# Fitting a minibinder to a putative nitroreductase

A lysine projects from a helix of our target, beside a patch of leucine, methionine and isoleucine, so charge and grease lie side by side. The target is a putative NAD(P)H nitroreductase from Colwelliaceae, and the binder has 86 residues.

Target sequence: MDAIELLLQRQSTAVLGDPAPKAADLNILLSAGMRVPDHGGLKPWHFHVISGQGLQRLSELYVEATTEDLSSMAGLIEGTSIDEHALNDKIAKVAKMPFRAPMIIVISTDYVEHNKVPQQEQLVAAGCCAQSMQMAAFALGYGAMWRTGTLAYNETVKKGLGMAEGNAIAGFLYIGTPTKVANNKPAKDYQDKVTYWK

Starting binder: MGLKDLFGDDDPKELAKKLIKYLDEKLKKVEKEMPKNLKKEYENARQFLKEADKSGDEEDYIKALDSAQEALDYYIIFLQPRINNQ

The predicted pose of the binder on its target:
């Protein structure tokens, strides 16, 4: 694929099927993630590649985290009845979320204490990893969807992924084979996002 | 109750718009009683929808829909029973 075409046409894909990236293609994705701009050469990120049985483990982690959150919310609304059926439906829905694709790459920070490179810049570097991976995935004929949501900020999820305290999840990158051909996208107007200095 | 059963549409754009309109109606009269997490997801959903209407991207509508679905879940589980018992 032409490099400029890739930059202008890359789009998210919500419906992702089998197969997941094969080993050679996964190596390309991870290698693309490692080449991003990185102040101080700190490499302040970690990649959690989740597929196969790992998706079930992530599902169980999501259920644990969501159950804790819902229980905490119930305690704060003291004396209020809750709809137990709706709660169970939400838990069942959350359990299915990792199976929306055959592979998930979680991009997390691995912050390095540094007197000149603050955590804000290190988080930006981790975000570049996610973007580079989804560019590579699209170029290879895969689809990807970069998701976050409440689970990306959940401490039980972070601990279950083995993240050190104080780190952030840049995102859950869902990756698979698209079931439909992506249509070309029109250029986005940038007029109200640009200021020129003469 | 599933989102398809409620609105009958698989298109993320139309689902997001219909769900947020539903939430606008249901939450207007209980704004001060909303749990913090519900209020956050509802406000995020509205903001994401505004950005999605500007971009036209399915990805942005999916973000709006995700936040709106989260707000709906909290409403049904925690707030709707309180309102029905008034």
């Amino acid at each position: 694929m032409d490099a400029i075409e890739l930059l202008l046409q890359r789009q998210s894909t919500a419906v992702l099927g089998d197969p997941a990236p094969k080993a050679a293609d996964l190596n390309i994705l991870l290698s693309a993630g490692m080449r991003v701009p990185d102040h101080g050469g700190l490499k302040p990120w970690h990649f959690h590649v989740i597929s196969g049985q790992g998706l079930q483990r992530l599902s169980e982690l999501y259920v644990e985290a969501t159950t804790e959150d819902l229980s905490s919310m119930a305690g704060l609304i003291e004396g209020t009845s809750i709809d137990e059926h709706a709660l169970n439906d939400k838990i069942a829905k959350v359990a299915k979320m990792p199976f929306r694709a055959p592979m998930i790459i979680v991009i997390s920070t691995d912050y390095v204490e540094h007197n000149k490179v603050p955590q804000q810049e290190q988080l930006v570097a981790a975000g570049c990893c996610a973007q580079s991976m989804q560019m590579a995935a699209f170029a290879l004929g895969y689809g990807a969807m970069w998701r976050t949501g409440t689970l990306a900020y959940n401490e039980t999820v972070k601990k279950g992924l083995g993240m050190a305290e104080g780190n952030a999840i840049a995102g859950f990158l869902y990756i698979g084979t698209p079931t439909k051909v992506a249509n070309n996208k029109p250029a986005k107007d940038y007029q109200d996002k640009v200021t020129y200095w003469k | 109750m599933g989102l398809k059963d409620l609105f009958g549409d698989d298109d993320p754009k139309e689902l997001a718009k219909k769900l947020i309109k539903y939430l606008d109606e249901k939450l207007k009269k209980v704004e001060k009683e909303m749990p913090k997490n519900l209020k956050k997801e509802y406000e995020n959903a509205r903001q994401f929808l505004k950005e999605a209407d500007k971009s036209g991207d399915e990805e942005d509508y999916i973000k709006a829909l995700d936040s709106a679905q989260e707000a709906l879940d909290y409403y049904i589980i925690f707030l709707q029973p309180r309102i029905n018992n008034q």

All structures and binding effects here come from computer prediction, with no laboratory measurement. Each mutant is built from the best binder so far, the template, and compared with it.

## The fourth helix and the hydrophobic patch

Problem: Binder Tyr74 rests on target Leu70 and Met73, and binder Ile76 on target Ala86. Would mutating tyrosine 74 to valine and isoleucine 76 to methionine give a better binder?

Solution: Yes, a better predicted binder, and our new template. Val74 keeps only Met73, and Met76 grazes target Asp83 and Ala86. Binder Ile62 now meets target Ala14, and binder Ile77 reaches Leu70, though binder Asn85 loses its hydrogen bond to target Ser81. The helix may settle differently, but neither mutation can be credited alone.

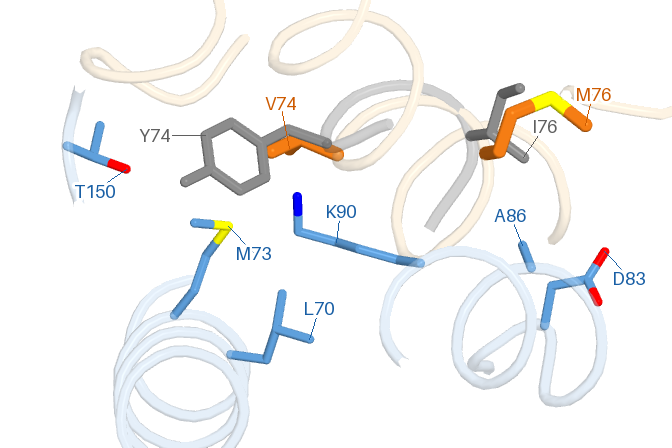
Tyrosine 74 to valine and isoleucine 76 to methionine near target Leu70, Met73 and Ala86, with old side chains gray, new ones orange and target residues blue. The close-ups each come from a single predicted structure, whose polar contacts are dashed; the description keeps to bonds found in a majority of the models.

Problem: Binder Leu3 and Lys4 make no lasting contact, Asp66 pairs with target Arg147, and Met76 grazes the target. Does combining leucine 3 to arginine, lysine 4 to glutamate, aspartate 66 to glutamine and methionine 76 to tyrosine improve or worsen binding?

Solution: It greatly worsens predicted binding, leaving no trustworthy complex. Neutral glutamine cannot form a salt bridge with Arg147, which is one possible cause.

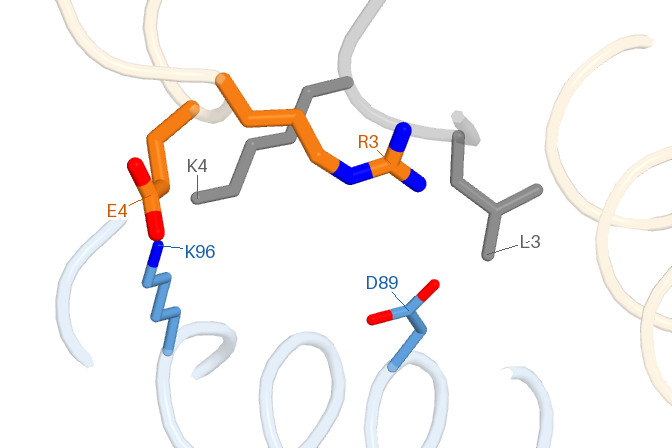
Leucine 3 to arginine and lysine 4 to glutamate, overlaid on the template's pose, with target Asp89 and Lys96.

Problem: Binder Ile77 lies against target Leu70, Ile82, Ala86, Leu87 and Lys90, its backbone hydrogen-bonded to that of Asp83. Binder Phe78 covers target Leu70, Met73, Ala74, Ile77 and Ile82. What happens to affinity with isoleucine 77 to methionine and phenylalanine 78 to lysine?

Solution: Predicted affinity falls steeply, and the binder cannot be reliably placed. Lysine probably suits this oily patch poorly, since burying its charge is costly, and flexible methionine may fit less snugly.

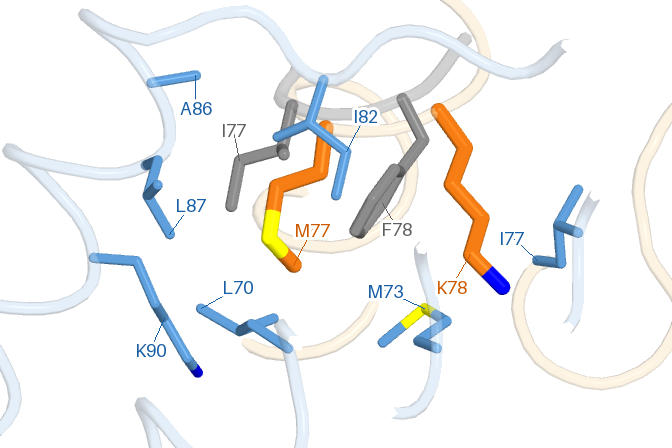
Isoleucine 77 to methionine and phenylalanine 78 to lysine, with target Leu70, Met73, Ile82 and Leu87.

## The acidic face

Problem: Binder Glu59 hydrogen-bonds to target Ser12, Gln69 brushes target Lys93, and Glu70 pairs with target Lys90. Would glutamate 59 to asparagine, glutamine 69 to lysine and glutamate 70 to proline be worth ordering?

Solution: No, the prediction is far worse, with no dependable binding arrangement. Proline likely disrupts the helix while removing a salt bridge, and the new lysine may repel Lys93.

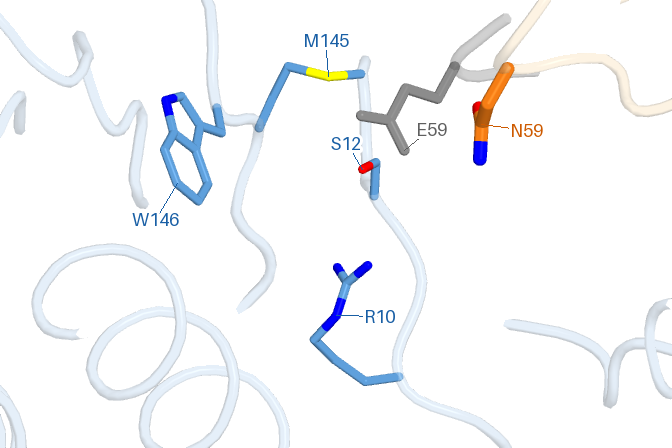
Glutamate 59 to asparagine, with target Arg10, Ser12 and Met145.

Problem: Binder Glu70 and Asp73 both form salt bridges with target Lys90, and Asp73 also with Lys93. Do glutamate 70 to glutamine and aspartate 73 to asparagine help or hurt?

Solution: They hurt predicted binding badly, and no convincing complex emerges. These amides keep nearly the shape of the acids but lack their charge, suggesting that charge matters at one or both positions.

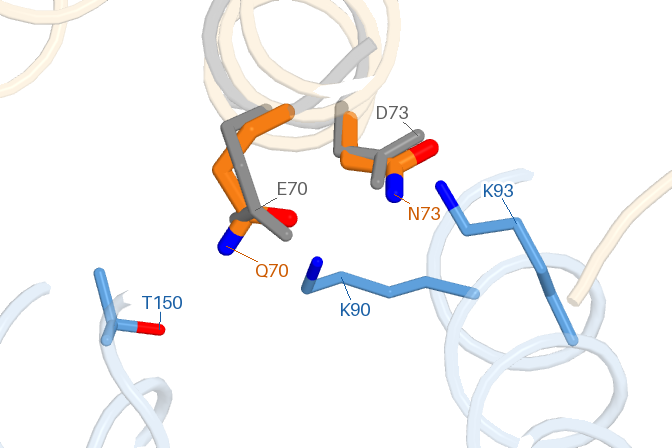
Glutamate 70 to glutamine and aspartate 73 to asparagine, overlaid on the template's pose, with target Lys90 and Lys93.

Problem: Binder Glu58 skims target Ala14, Asp66 pairs with target Arg147, and Ile77 sits against target Leu87 and Lys90, among others. How does affinity respond to glutamate 58 to tryptophan, aspartate 66 to glutamine and isoleucine 77 to lysine?

Solution: Modelled affinity drops sharply, and the binder's position is uncertain. Lys77 would bring positive charge into a greasy spot beside Lys90, and the Arg147 pairing is again impossible. Either could contribute.

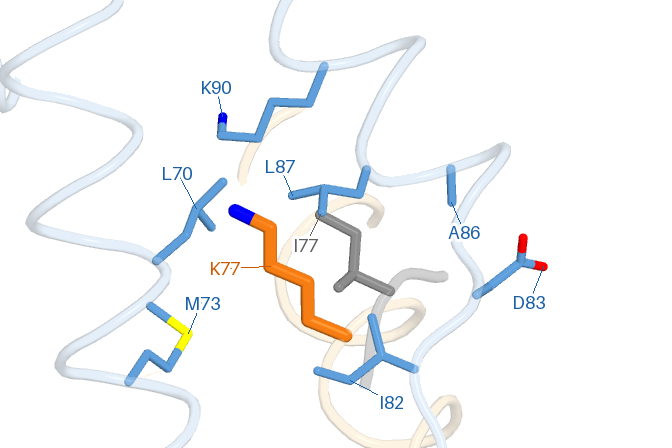
Isoleucine 77 to lysine, overlaid on the template's pose, with target Ala86, Leu87 and Lys90.

## The target's loops and nearby helices

Problem: Binder Glu58 skims target Ala14, Pro81 rests on target Asp83, and Arg82 hydrogen-bonds to the backbone of target Glu78. Would glutamate 58 to asparagine, proline 81 to leucine and arginine 82 to serine make a better binder?

Solution: No, a far worse one in the prediction, without a credible docked structure. Proline may shape the helix end to fit the target's loop, and serine is probably too short to replace arginine's bond.

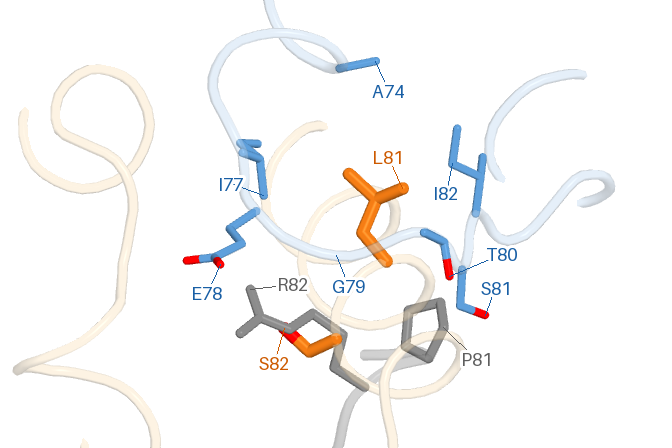
Proline 81 to leucine and arginine 82 to serine, overlaid on the template's pose, with target Glu78, Ser81 and Ile82.

Problem: Binder Glu59 bonds to target Ser12, and Pro81 touches target Asp83. Do glutamate 59 to tyrosine and proline 81 to arginine strengthen or weaken binding?

Solution: They greatly weaken predicted binding, and no reliable fit is found. Arginine might seem a natural partner for Asp83, but both ends of the helix change together, and both may lose their fit.

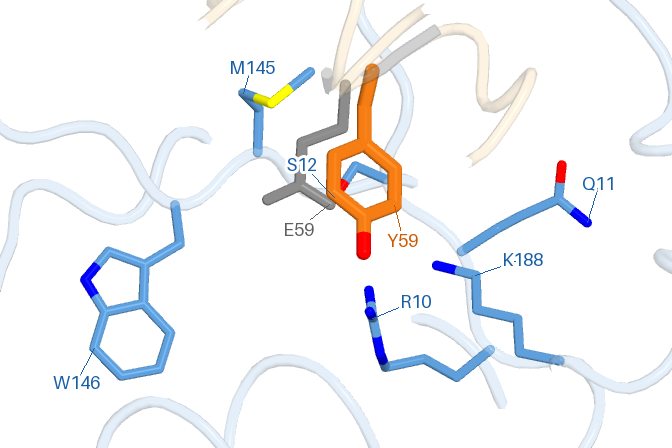
Glutamate 59 to tyrosine, overlaid on the template's pose, with target Arg10, Ser12 and Met145.

Problem: Binder Asn37 brushes target Met73, Glu58 skims target Ala14, and Glu70 pairs with target Lys90. What do asparagine 37 to glycine, glutamate 58 to arginine and glutamate 70 to threonine do to affinity?

Solution: Computed affinity plunges, with no well-defined complex. Every replacement of Glu70 removes its charge, a plausible shared cause, although glycine may also loosen the binder's third helix.

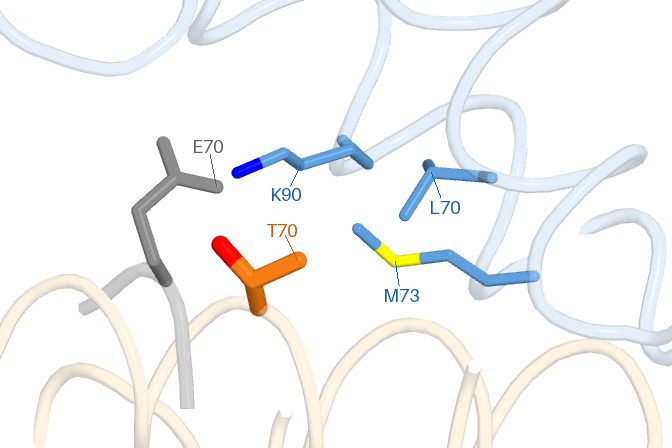
Glutamate 70 to threonine, with target Leu70, Met73 and Lys90.

## The rim of the interface

Problem: Binder Gln69 brushes target Lys93, Val74 rests on target Met73, and Ile83 has no stable partner. Should we order glutamine 69 to aspartate, valine 74 to tyrosine and isoleucine 83 to leucine?

Solution: Yes, it is predicted to bind better and becomes the template. Asp69 forms a salt bridge with Lys93, Tyr74 lies on Met73, and Leu83 stays clear. Binder Asn85 regains its bond to target Ser81. The added charge pair is a likely contributor. Position 74 has now changed in both directions in improved mutants, so its preference remains unsettled.

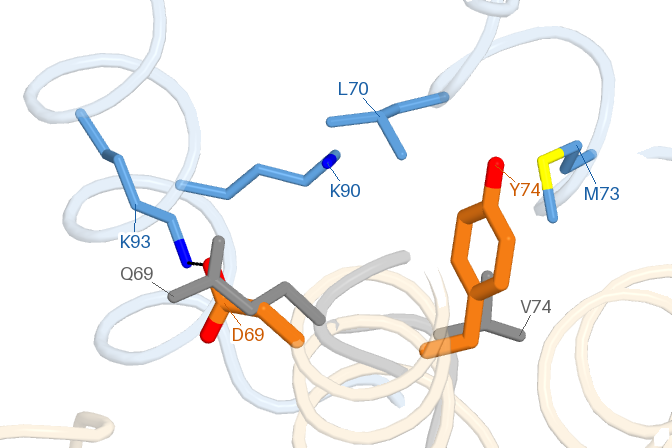
Valine 74 to tyrosine and glutamine 69 to aspartate, with target Met73 and Lys93.

Problem: Binder Leu19 and Lys29 lack steady target contacts, Asn37 lies on target Met73, and Arg82 now only grazes target Ile77 and Ser81. Do leucine 19 to valine, lysine 29 to glycine, asparagine 37 to glutamate and arginine 82 to valine improve or worsen binding?

Solution: They improve predicted binding, and all are carried into the template. Glu37 still lies on Met73, Val82 grazes Ser81, and the other two stay off the target. The contacts do not explain this gain.

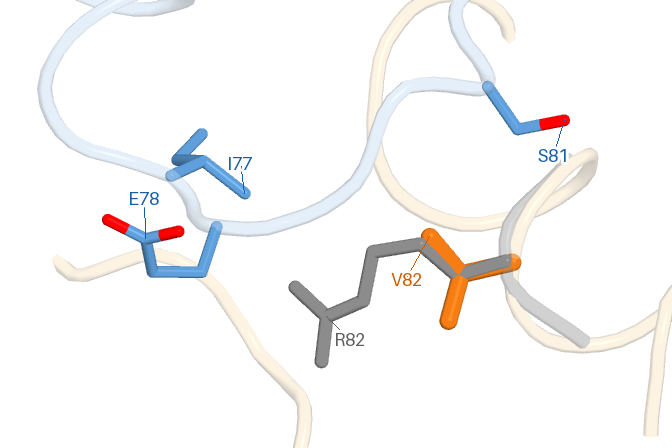
Arginine 82 to valine, with target Ile77, Glu78 and Ser81.

## Around target Ser12 and Met73

Problem: Binder Met1 and Asn85 lightly touch target Asp89 and Ser81 respectively, Glu59 bonds to Ser12, and Phe78 covers the hydrophobic patch. What happens to affinity with methionine 1 to alanine, glutamate 59 to phenylalanine, phenylalanine 78 to tyrosine and asparagine 85 to arginine?

Solution: Predicted affinity falls a long way. Phe59 trades Ser12 for target Met145, and binder Ile62 leaves target Ala14. Tyr78 keeps the patch and adds a hydrogen bond to the backbone of target Leu70, while Ala1 and Arg85 remain marginal. The new bond apparently cannot offset the losses.

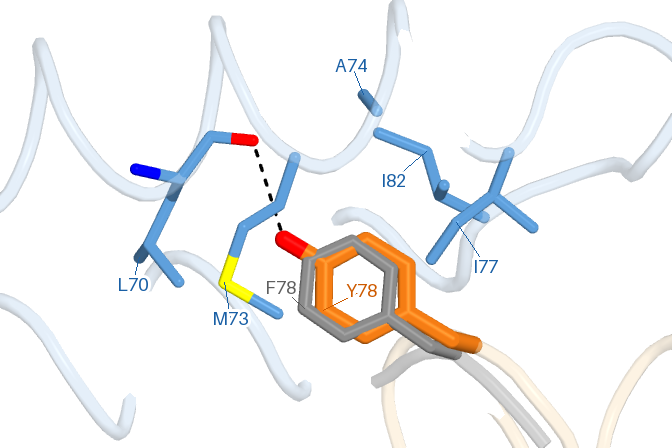
Phenylalanine 78 to tyrosine, with target Leu70, Met73, Ala74, Ile77 and Ile82.

Problem: Binder Glu59 bonds to target Ser12, and Asp66 pairs with target Arg147. Would glutamate 59 to leucine and aspartate 66 to leucine give a better binder?

Solution: No, a worse predicted binder. Leu59 touches Ser12 without a hydrogen bond, and Leu66 hardly reaches Arg147. Binder Asp57 switches from target Lys188 to Lys185, and Ile62 loses Ala14. This polar region seems to prefer polar partners.

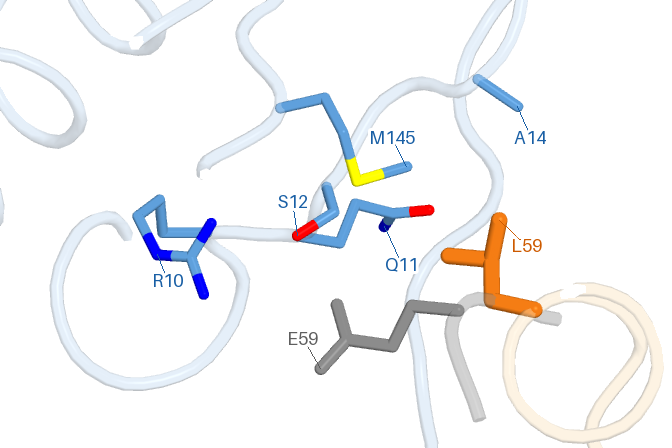
Glutamate 59 to leucine, with target Arg10, Ser12 and Ala14.

Problem: Binder Glu59 bonds to target Ser12, Phe78 covers the patch, and Pro81 rests on target Ile82 and Asp83. Do glutamate 59 to arginine, phenylalanine 78 to tyrosine and proline 81 to leucine help or hurt?

Solution: They severely hurt predicted binding, leaving the complex unresolved. Arg59 may be repelled by nearby target Arg10, but the other mutations also appear in earlier poor mutants, so the cause is unclear.

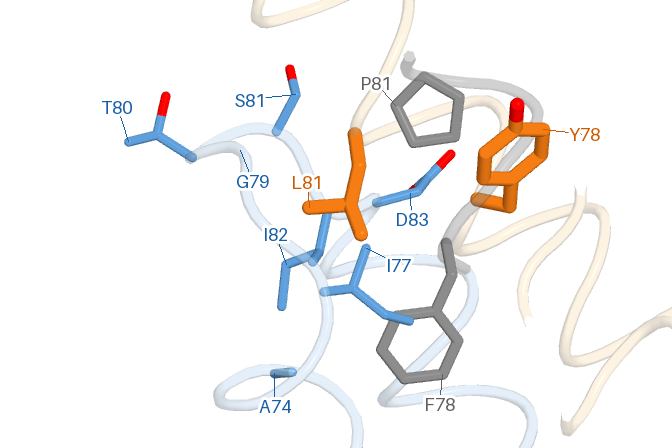
Proline 81 to leucine and phenylalanine 78 to tyrosine, overlaid on the template's pose, with target Ala74, Ile82 and Asp83.

Problem: Binder Glu37 lies on target Met73, and Phe78 spans the patch. How does affinity change with glutamate 37 to glutamine and phenylalanine 78 to valine?

Solution: Predicted affinity falls. Gln37 keeps Met73, which binder Pro35 now also touches, but Val78 reaches only target Met73 and Ile77, and Ile62 loses Ala14. Valine is probably too small to cover the patch.

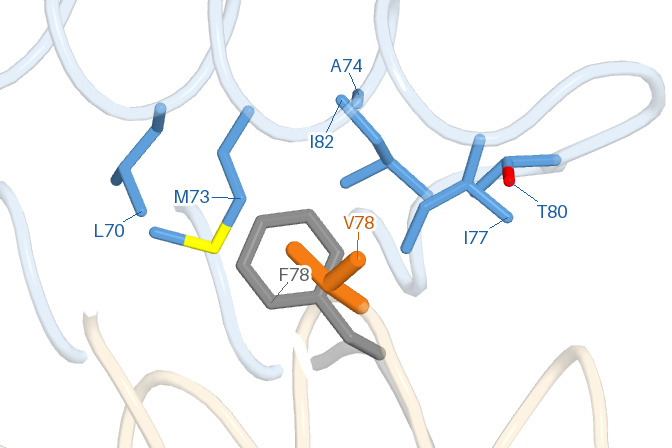
Phenylalanine 78 to valine, with target Leu70, Met73, Ile77 and Ile82.

## The whole interface

The best design is the template that introduced Val19, Gly29, Glu37 and Val82, retaining Asp69, Met76 and Leu83 from earlier mutants. It is predicted to bind far better than the start, with a confidently modelled interface.

Final binder: MGLKDLFGDDDPKELAKKVIKYLDEKLKGVEKEMPKELKKEYENARQFLKEADKSGDEEDYIKALDSADEALDYYMIFLQPVLNNQ

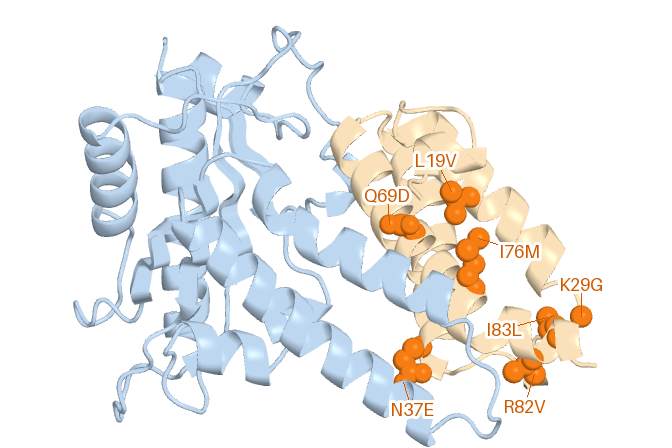
The final complex, with the target pale blue, the binder pale orange and side chains that differ from the start as orange spheres.

What does this target want? No mutation is tested alone, so the answer is an inference. The predictions favor a hydrophobic anchor on the binder's fourth helix: isoleucine at 77 against target Ala86, Leu87 and Lys90, phenylalanine at 78 across the Met73 patch, and compact proline at 81 against target Ile82 and Asp83.

They also favor acids along that helix: Glu59 for target Ser12, Asp66 for Arg147, and Asp69, Glu70 and Asp73 for Lys90 and Lys93. Binder position 74 accepts valine or tyrosine. The predictions argue against neutralizing those acids, putting lysine in the anchor, shrinking Phe78 or placing proline mid-helix.